Scientist: The target is the N-terminal domain of a NifU-type protein from Gammaproteobacteria, a family known for helping assemble iron-sulfur clusters. The binder is an antibody Fv, one heavy and one light variable domain.
Target sequence: MEYWEQKPRFEIKEDGTIVSRMGTQTNCGGIASIRVRLARTTGTGITFCATQKPDWEGGKFGALVPGSAMPSSMREAVFEGAQAAYQRLGLNEGFLFELIEALVHPSDARDSKFRLAGEQAFTRWIEQQA
Starting heavy and light chains: VH: QVQLQQSGPELVRPGASVKMSCKASGYTVNFFVDHWVKQRPGQALEWIGMINSRGGRTTLNQKFRGKATLNVDKSSNTAYMQLSSLTSEDSAVYYCARPQSLLMYWGQGTTLTVSS VL: DIQMTQSPASLSASVGETVTITCRASENIRDYLTWYQQKQGKSPQLLVYNADILAEGVPSRFSGSGSGTQFSLKINSLQPEDFGGYFCQHHKTPPLTFGGGTKLEVK
Where does the antibody sit?

Colleague: On a mostly helical face. Target helices supply Glu80, Ala84, Arg88, Leu89 and the stretch from Ser112 to Gln128; a loop from Gly90 to Glu93, the tail at Gln129 and Ala130, and strand residues Met22 and Arg40 complete it. It is a highly charged surface with a few oily spots, such as Leu89 and Leu116. Antibody numbers simply count along each chain. Both the structures and the binding effects we discuss are computed, so however plausible they look, none has been measured.

Scientist: Take the first mutant: heavy N52M and R54Q, with light N50A. What happens?

Colleague: Predicted affinity falls sharply, so the starting design remains the best design so far. In it, heavy Asn52's side chain hydrogen-bonds to the backbone of target Leu89 and Gly90. Heavy Arg54 forms a salt bridge with target Glu93 and bonds to the backbone of Ala130, while light Asn50 rests against Leu116. The mutant has no reliable predicted placement, so its new contacts can't be read. One likely factor is that neutral glutamine can't replace arginine's charge pairing with Glu93, but the three edits aren't separated.

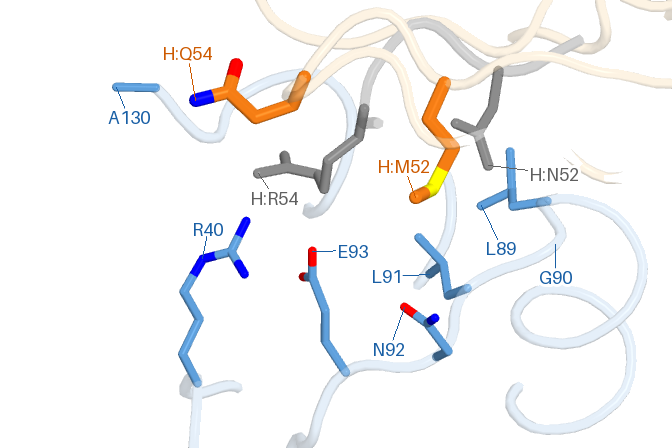
Close-up of heavy R54Q and N52M, old side chains in gray, new ones in orange, and target Arg40, Leu89, Gly90, Leu91, Asn92, Glu93 and Ala130 in blue. Only one of the repeated predictions is pictured each time, with dashes for its possible hydrogen bonds; a bond that most other predictions lack is treated as absent in the text.

Scientist: Heavy R54Y, heavy S101E and light D52Y go together in the next mutant. How does it fare?

Colleague: It is predicted to diminish binding severely, and it is not carried forward. Besides the Arg54 contacts, this mutant alters heavy Ser101, which hydrogen-bonds to target Glu127 through both backbone and side chain and lies against Arg124. It also replaces light Asp52, which forms a salt bridge with target Lys113. Again the model can't place the mutant dependably. Tyrosine carries no charge, so losing two charge pairs probably hurts, though the share of each edit is unknown.

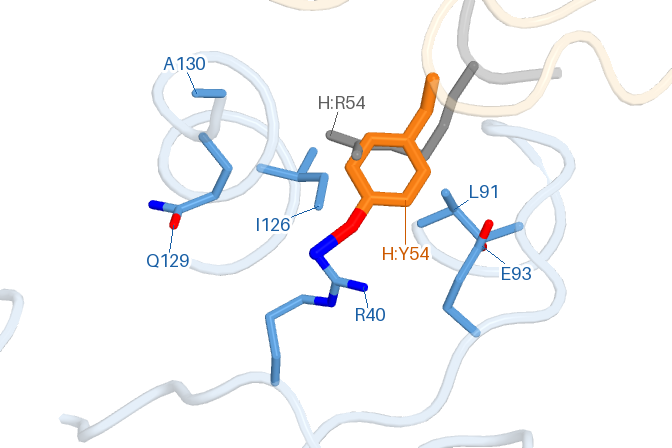
Close-up of heavy R54Y, with target Arg40, Leu91, Glu93, Ile126, Gln129 and Ala130.

Scientist: What about a single edit, heavy Q100H?

Colleague: Predicted binding is reduced, and the best design so far stays put. Heavy Gln100 has only a light touch on target Glu127 beforehand, and the histidine version gets no trustworthy placement. The contacts don't explain the loss.

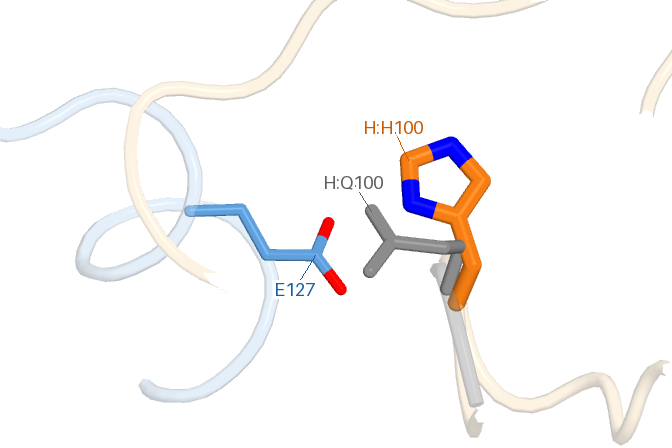
Close-up of heavy Q100H beside target Glu127.

Scientist: And heavy N30D, also alone?

Colleague: Predicted affinity drops by a large margin, so Asn30 is kept. That asparagine sits in the first heavy loop, against target Ala130. The aspartate mutant has no dependable pose, but an added negative charge near target Glu127 is a plausible cause, since like charges repel.

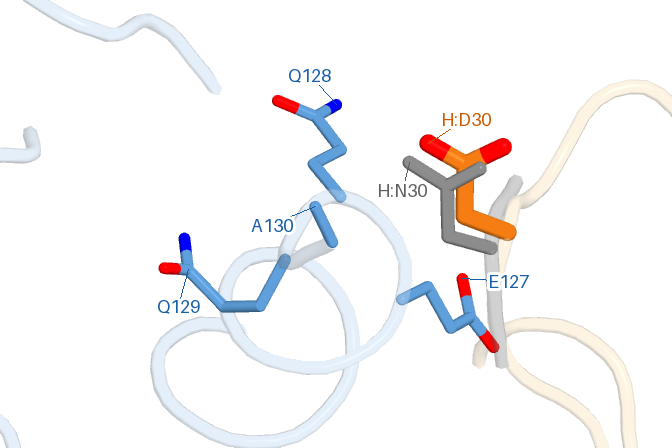
Close-up of heavy N30D, with target Glu127, Gln128, Gln129 and Ala130.

Scientist: Now three heavy-chain edits at once: N30T, N52Q and R57Q.

Colleague: Predicted binding is essentially unchanged, and the mutant does not replace the best design so far. The antibody shifts on the surface and swaps one set of contacts for another. Thr30 hydrogen-bonds with the backbone of target Glu127, Gln128 and Gln129. Gln52 gives up the backbone bonds to Leu89 and Gly90, and Gln57 gives up Arg57's bond to the backbone of Leu91; both now bond to Asn92. Heavy Phe31 moves from Leu89 towards Glu127, and heavy Ser101 leaves Arg124. The gains and losses seem to offset each other.

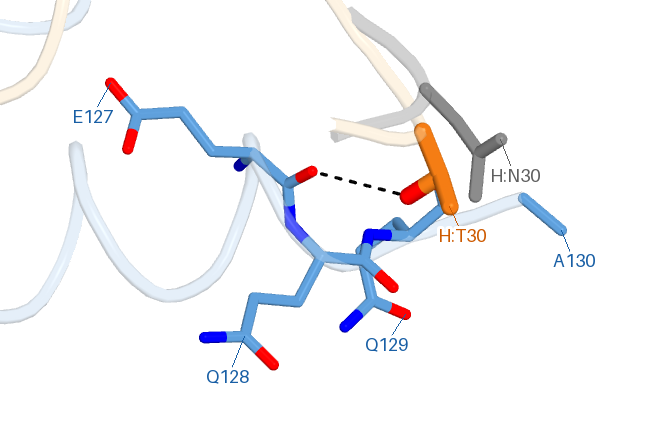
Close-up of heavy N30T, with target Glu127, Gln128, Gln129 and Ala130.

Scientist: Next, heavy R57S with light Y49K and N50D. Does that mutant hold up?

Colleague: No, predicted binding is greatly reduced, and all three edits are dropped. Heavy Arg57 lies against target Gly90 and bonds to the backbone of Leu91. Light Asn50 rests on Leu116, while light Tyr49 has no lasting contact. The mutant's pose is too uncertain to interpret. Serine is much shorter than arginine, so it may not reach the Gly90 loop, but the light-chain edits could matter as much.

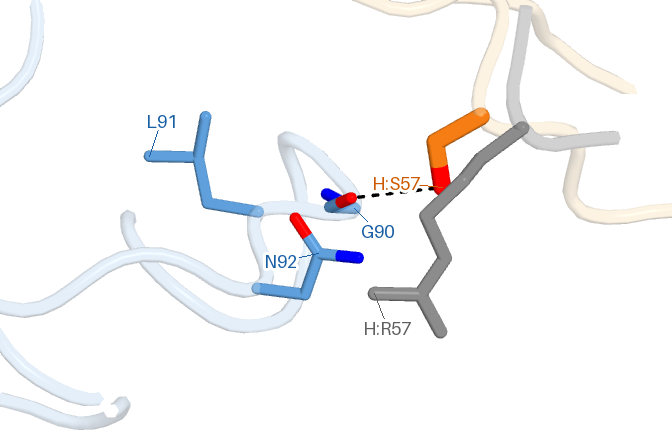
Close-up of heavy R57S, with target Gly90, Leu91 and Asn92.

Scientist: The following mutant combines heavy V29L, N52Q and L102Y. What is its effect?

Colleague: Another steep fall in predicted affinity, and the best design so far is unaltered. Heavy Val29 touches target Glu127, Asn52 holds the Leu89 and Gly90 backbone, and heavy Leu102 lies against Glu119 and Gln120. None of the replacements can be placed with confidence. N52Q also appears in the earlier neutral mutant, so it need not be the culprit. Tyrosine is bulkier than leucine and may crowd the helix at position 102, but nothing here isolates that edit.

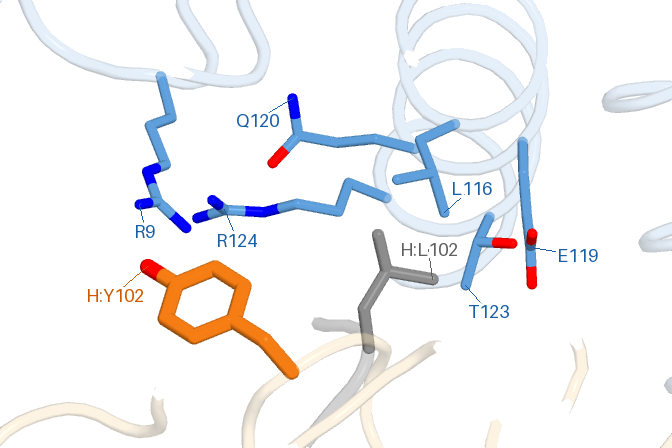
Close-up of heavy L102Y, laid onto the earlier design's pose, with target Arg9, Leu116, Glu119, Gln120, Thr123 and Arg124.

Scientist: What does light K92R do by itself?

Colleague: Predicted affinity stays about level, so Lys92 is retained. The lysine only grazes target Arg88, and the arginine makes no lasting contact at all. Both side chains are positive, and little seems to depend on this position.

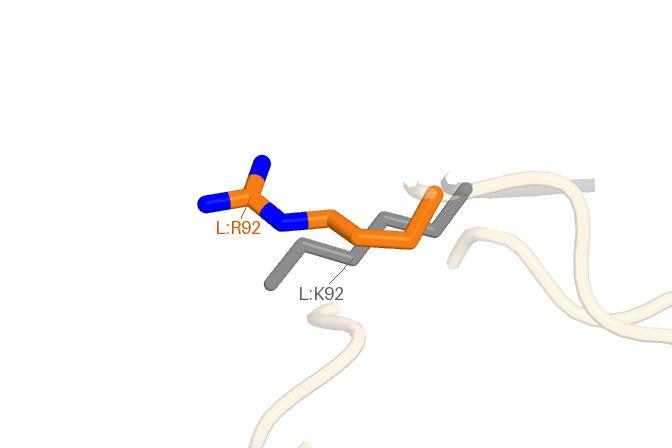
Close-up of light K92R, with no target residue near enough to be drawn.

Scientist: Then heavy N30K and S101D, together with light H91D?

Colleague: Predicted binding is improved, and all three edits enter the best design so far. Heavy Lys30 shares a backbone hydrogen bond with target Glu127 and lies along Gln128, Gln129 and Ala130. Heavy Asp101 gains a salt bridge with Arg124 and keeps its backbone bond to Glu127, though its charge now sits near that glutamate's. Light Asp91 keeps the backbone bond to Arg88 that His91 makes and adds a salt bridge. New pairings of opposite charge probably help, but the credit can't be divided.

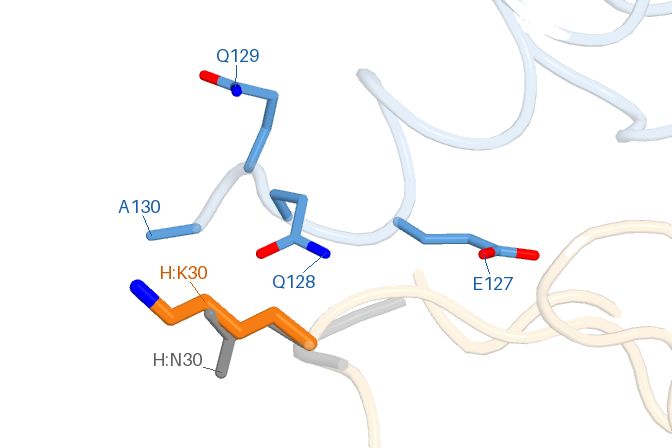
Close-up of heavy N30K, with target Glu127, Gln128, Gln129 and Ala130.

Scientist: On that new background, try heavy V33L with light D52G and L54I.

Colleague: That mutant is predicted to diminish binding heavily, and it goes no further. Heavy Val33 sits against target Leu89, light Asp52 pairs with Lys113, and light Leu54 has no steady contact. The mutant lacks a credible pose. Glycine has no side chain to form the Lys113 salt bridge, which may account for part of the loss; the role of V33L stays open.

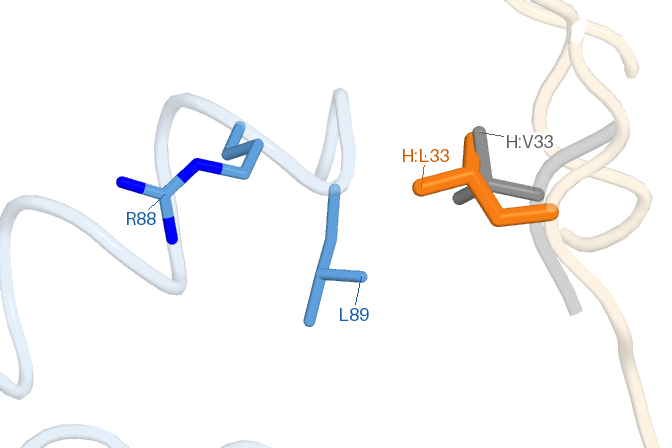
Close-up of heavy V33L, laid onto the earlier design's pose, with target Arg88 and Leu89.

Scientist: Light Y32F is a lone edit. Does removing one hydroxyl matter?

Colleague: Yes: predicted affinity rises, and Phe32 joins the best design so far. Tyr32 has only loose contact with target Ala84, Arg88, Arg115 and Glu119, whereas Phe32 settles firmly against Ala84 and Arg115. A less polar ring may simply suit this spot better. Elsewhere, heavy Phe31 gains contact with Glu127, heavy Arg57 bonds to the backbone of Gly90, and heavy Leu102 touches Glu119. Because the edit is alone, the gain belongs to it.

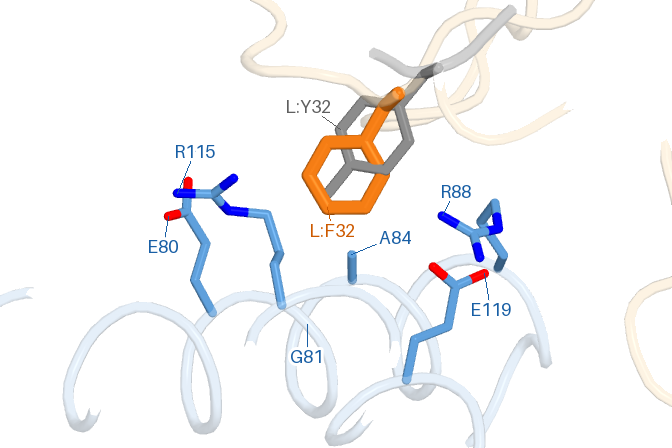
Close-up of light Y32F, with target Glu80, Gly81, Ala84, Arg88, Arg115 and Glu119.

Scientist: Next come heavy D101N and L102I, with light D31E.

Colleague: This mutant is predicted to boost binding, so it becomes the best design so far. Heavy Asn101 trades the salt bridge with target Arg124 for a hydrogen bond and keeps the backbone bond to Glu127. Heavy Ile102 still lies against Leu116, Gln120 and Thr123 but leaves Glu119. Light Glu31 keeps what Asp31 has: contact with Ser112 and a salt bridge with Arg115. Neutral asparagine may help by removing a negative charge from beside Glu127, though the other two edits could contribute as well.

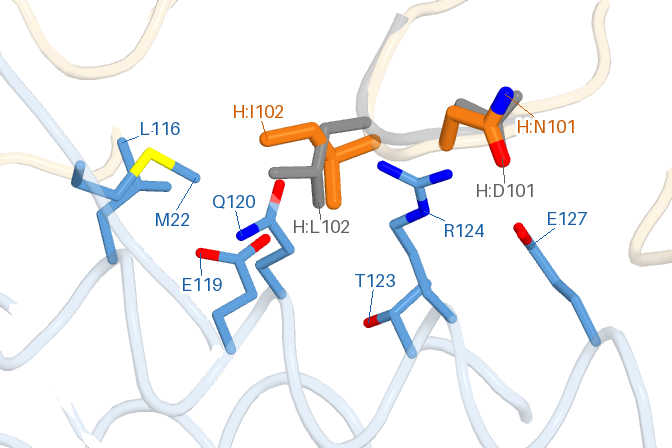
Close-up of heavy L102I and D101N, with target Met22, Leu116, Glu119, Gln120, Thr123, Arg124 and Glu127.

Scientist: What follows from heavy N52R and N101V, plus light Y49Q?

Colleague: A large loss of predicted affinity, and all three are left out. Heavy Asn52 holds the backbone of target Leu89 and Gly90, Asn101 bonds to Arg124, and light Tyr49 just brushes Leu116. No solid placement emerges for the mutant. Valine's nonpolar side chain can't hydrogen-bond to Arg124, which may be part of the problem, but the edits remain entangled.

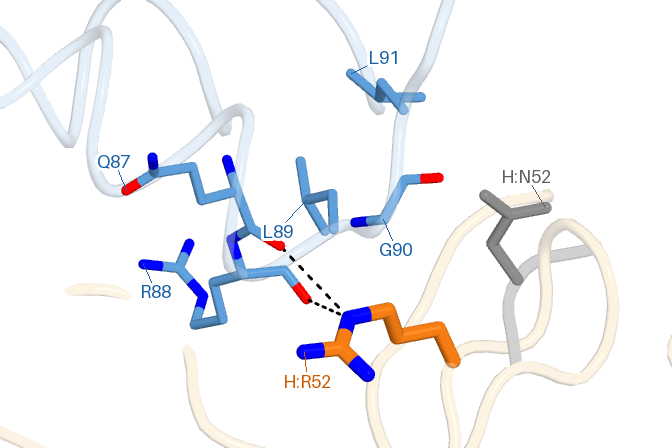
Close-up of heavy N52R, with target Gln87, Arg88, Leu89, Gly90 and Leu91.

Scientist: Now heavy K30T with light R30N and E31D. Which way does that go?

Colleague: Predicted binding is reduced, so the best design so far keeps its own residues. Heavy Thr30 has only weak contact with target Glu127, Gln129 and Ala130, where Lys30 lies against Gln128 and Gln129. Light Asn30 loses the salt bridge with Glu80, while light Asp31 keeps the one with Arg115. New contacts from heavy Ile102 to Glu119 and light Thr93 to Gln87 don't make up for it. The missing Glu80 charge pair is a reasonable suspect, not a proven one.

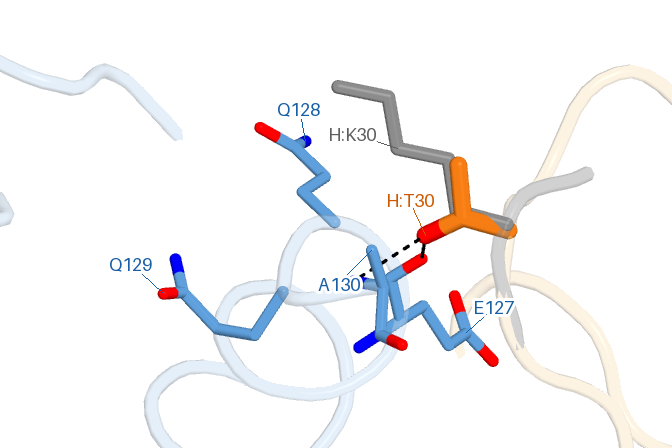
Close-up of heavy K30T, with target Glu127, Gln128, Gln129 and Ala130.

Scientist: And heavy N101G with light R30N and D91S?

Colleague: Predicted affinity falls, and none of these edits is adopted. Heavy Gly101 keeps its backbone bond to target Glu127 but loses Arg124. Light Asn30 again lacks the Glu80 salt bridge, and light Ser91 barely holds on to Arg88. Some contacts appear around Glu93 and Leu116, while heavy Ile102 leaves Gln120 and Thr123. Glycine has no side chain to offer Arg124, a likely but unisolated contributor.

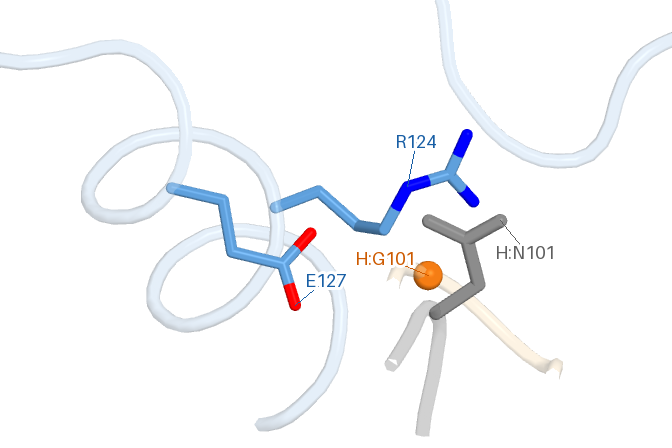
Close-up of heavy N101G, with target Arg124 and Glu127.

Scientist: So which design comes out on top overall?

Colleague: The one from the D101N, L102I and D31E mutant. Relative to the start it carries heavy N30K, S101N and L102I, and light D31E, Y32F and H91D. Its predicted affinity is far above the starting design's, and its modelled interface is confident.
Final heavy and light chains: VH: QVQLQQSGPELVRPGASVKMSCKASGYTVKFFVDHWVKQRPGQALEWIGMINSRGGRTTLNQKFRGKATLNVDKSSNTAYMQLSSLTSEDSAVYYCARPQNILMYWGQGTTLTVSS VL: DIQMTQSPASLSASVGETVTITCRASENIREFLTWYQQKQGKSPQLLVYNADILAEGVPSRFSGSGSGTQFSLKINSLQPEDFGGYFCQHDKTPPLTFGGGTKLEVK

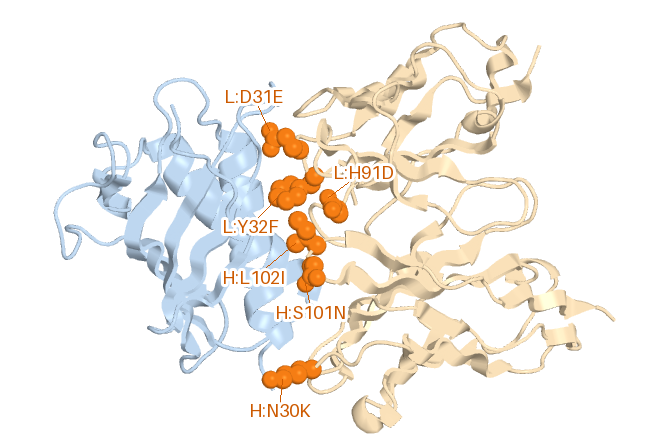
The whole final complex, target in pale blue and binder in pale orange, with side chains that differ from the start as orange spheres.

Scientist: What does this target want from a binder?

Colleague: The predictions favor matching its charges and covering its few oily patches. In the heavy chain, they favor Arg54 facing target Glu93 and Asn52 on the Leu89 and Gly90 backbone, although glutamine at 52 is tolerated once, when the pose shifts. At heavy 30, aspartate is clearly disfavored on its own; lysine does well in company, and threonine gives mixed results. At heavy 101, a side chain that can engage Arg124 looks best, with asparagine in the final design. At 102, leucine or isoleucine suits the helix, and tyrosine is suspect.

In the light chain, Phe32 against Ala84 and Arg115 has the clearest support, having been tested alone. Arg30 facing Glu80 and Asp52 facing Lys113 look worth keeping, as every mutant that replaces either one loses, always alongside other edits. An acid at 31 pairs with Arg115. Asp91 appears useful near Arg88, though its salt bridge is absent from the final model. Position 92 accepts lysine or arginine.

What to avoid, then, is placing new negative charge at heavy 30, trading away the charged partners of Glu80, Glu93 or Lys113, and putting side chains that can't hydrogen-bond opposite Arg124. Only the single edits give clean lessons; the rest are leads to test separately.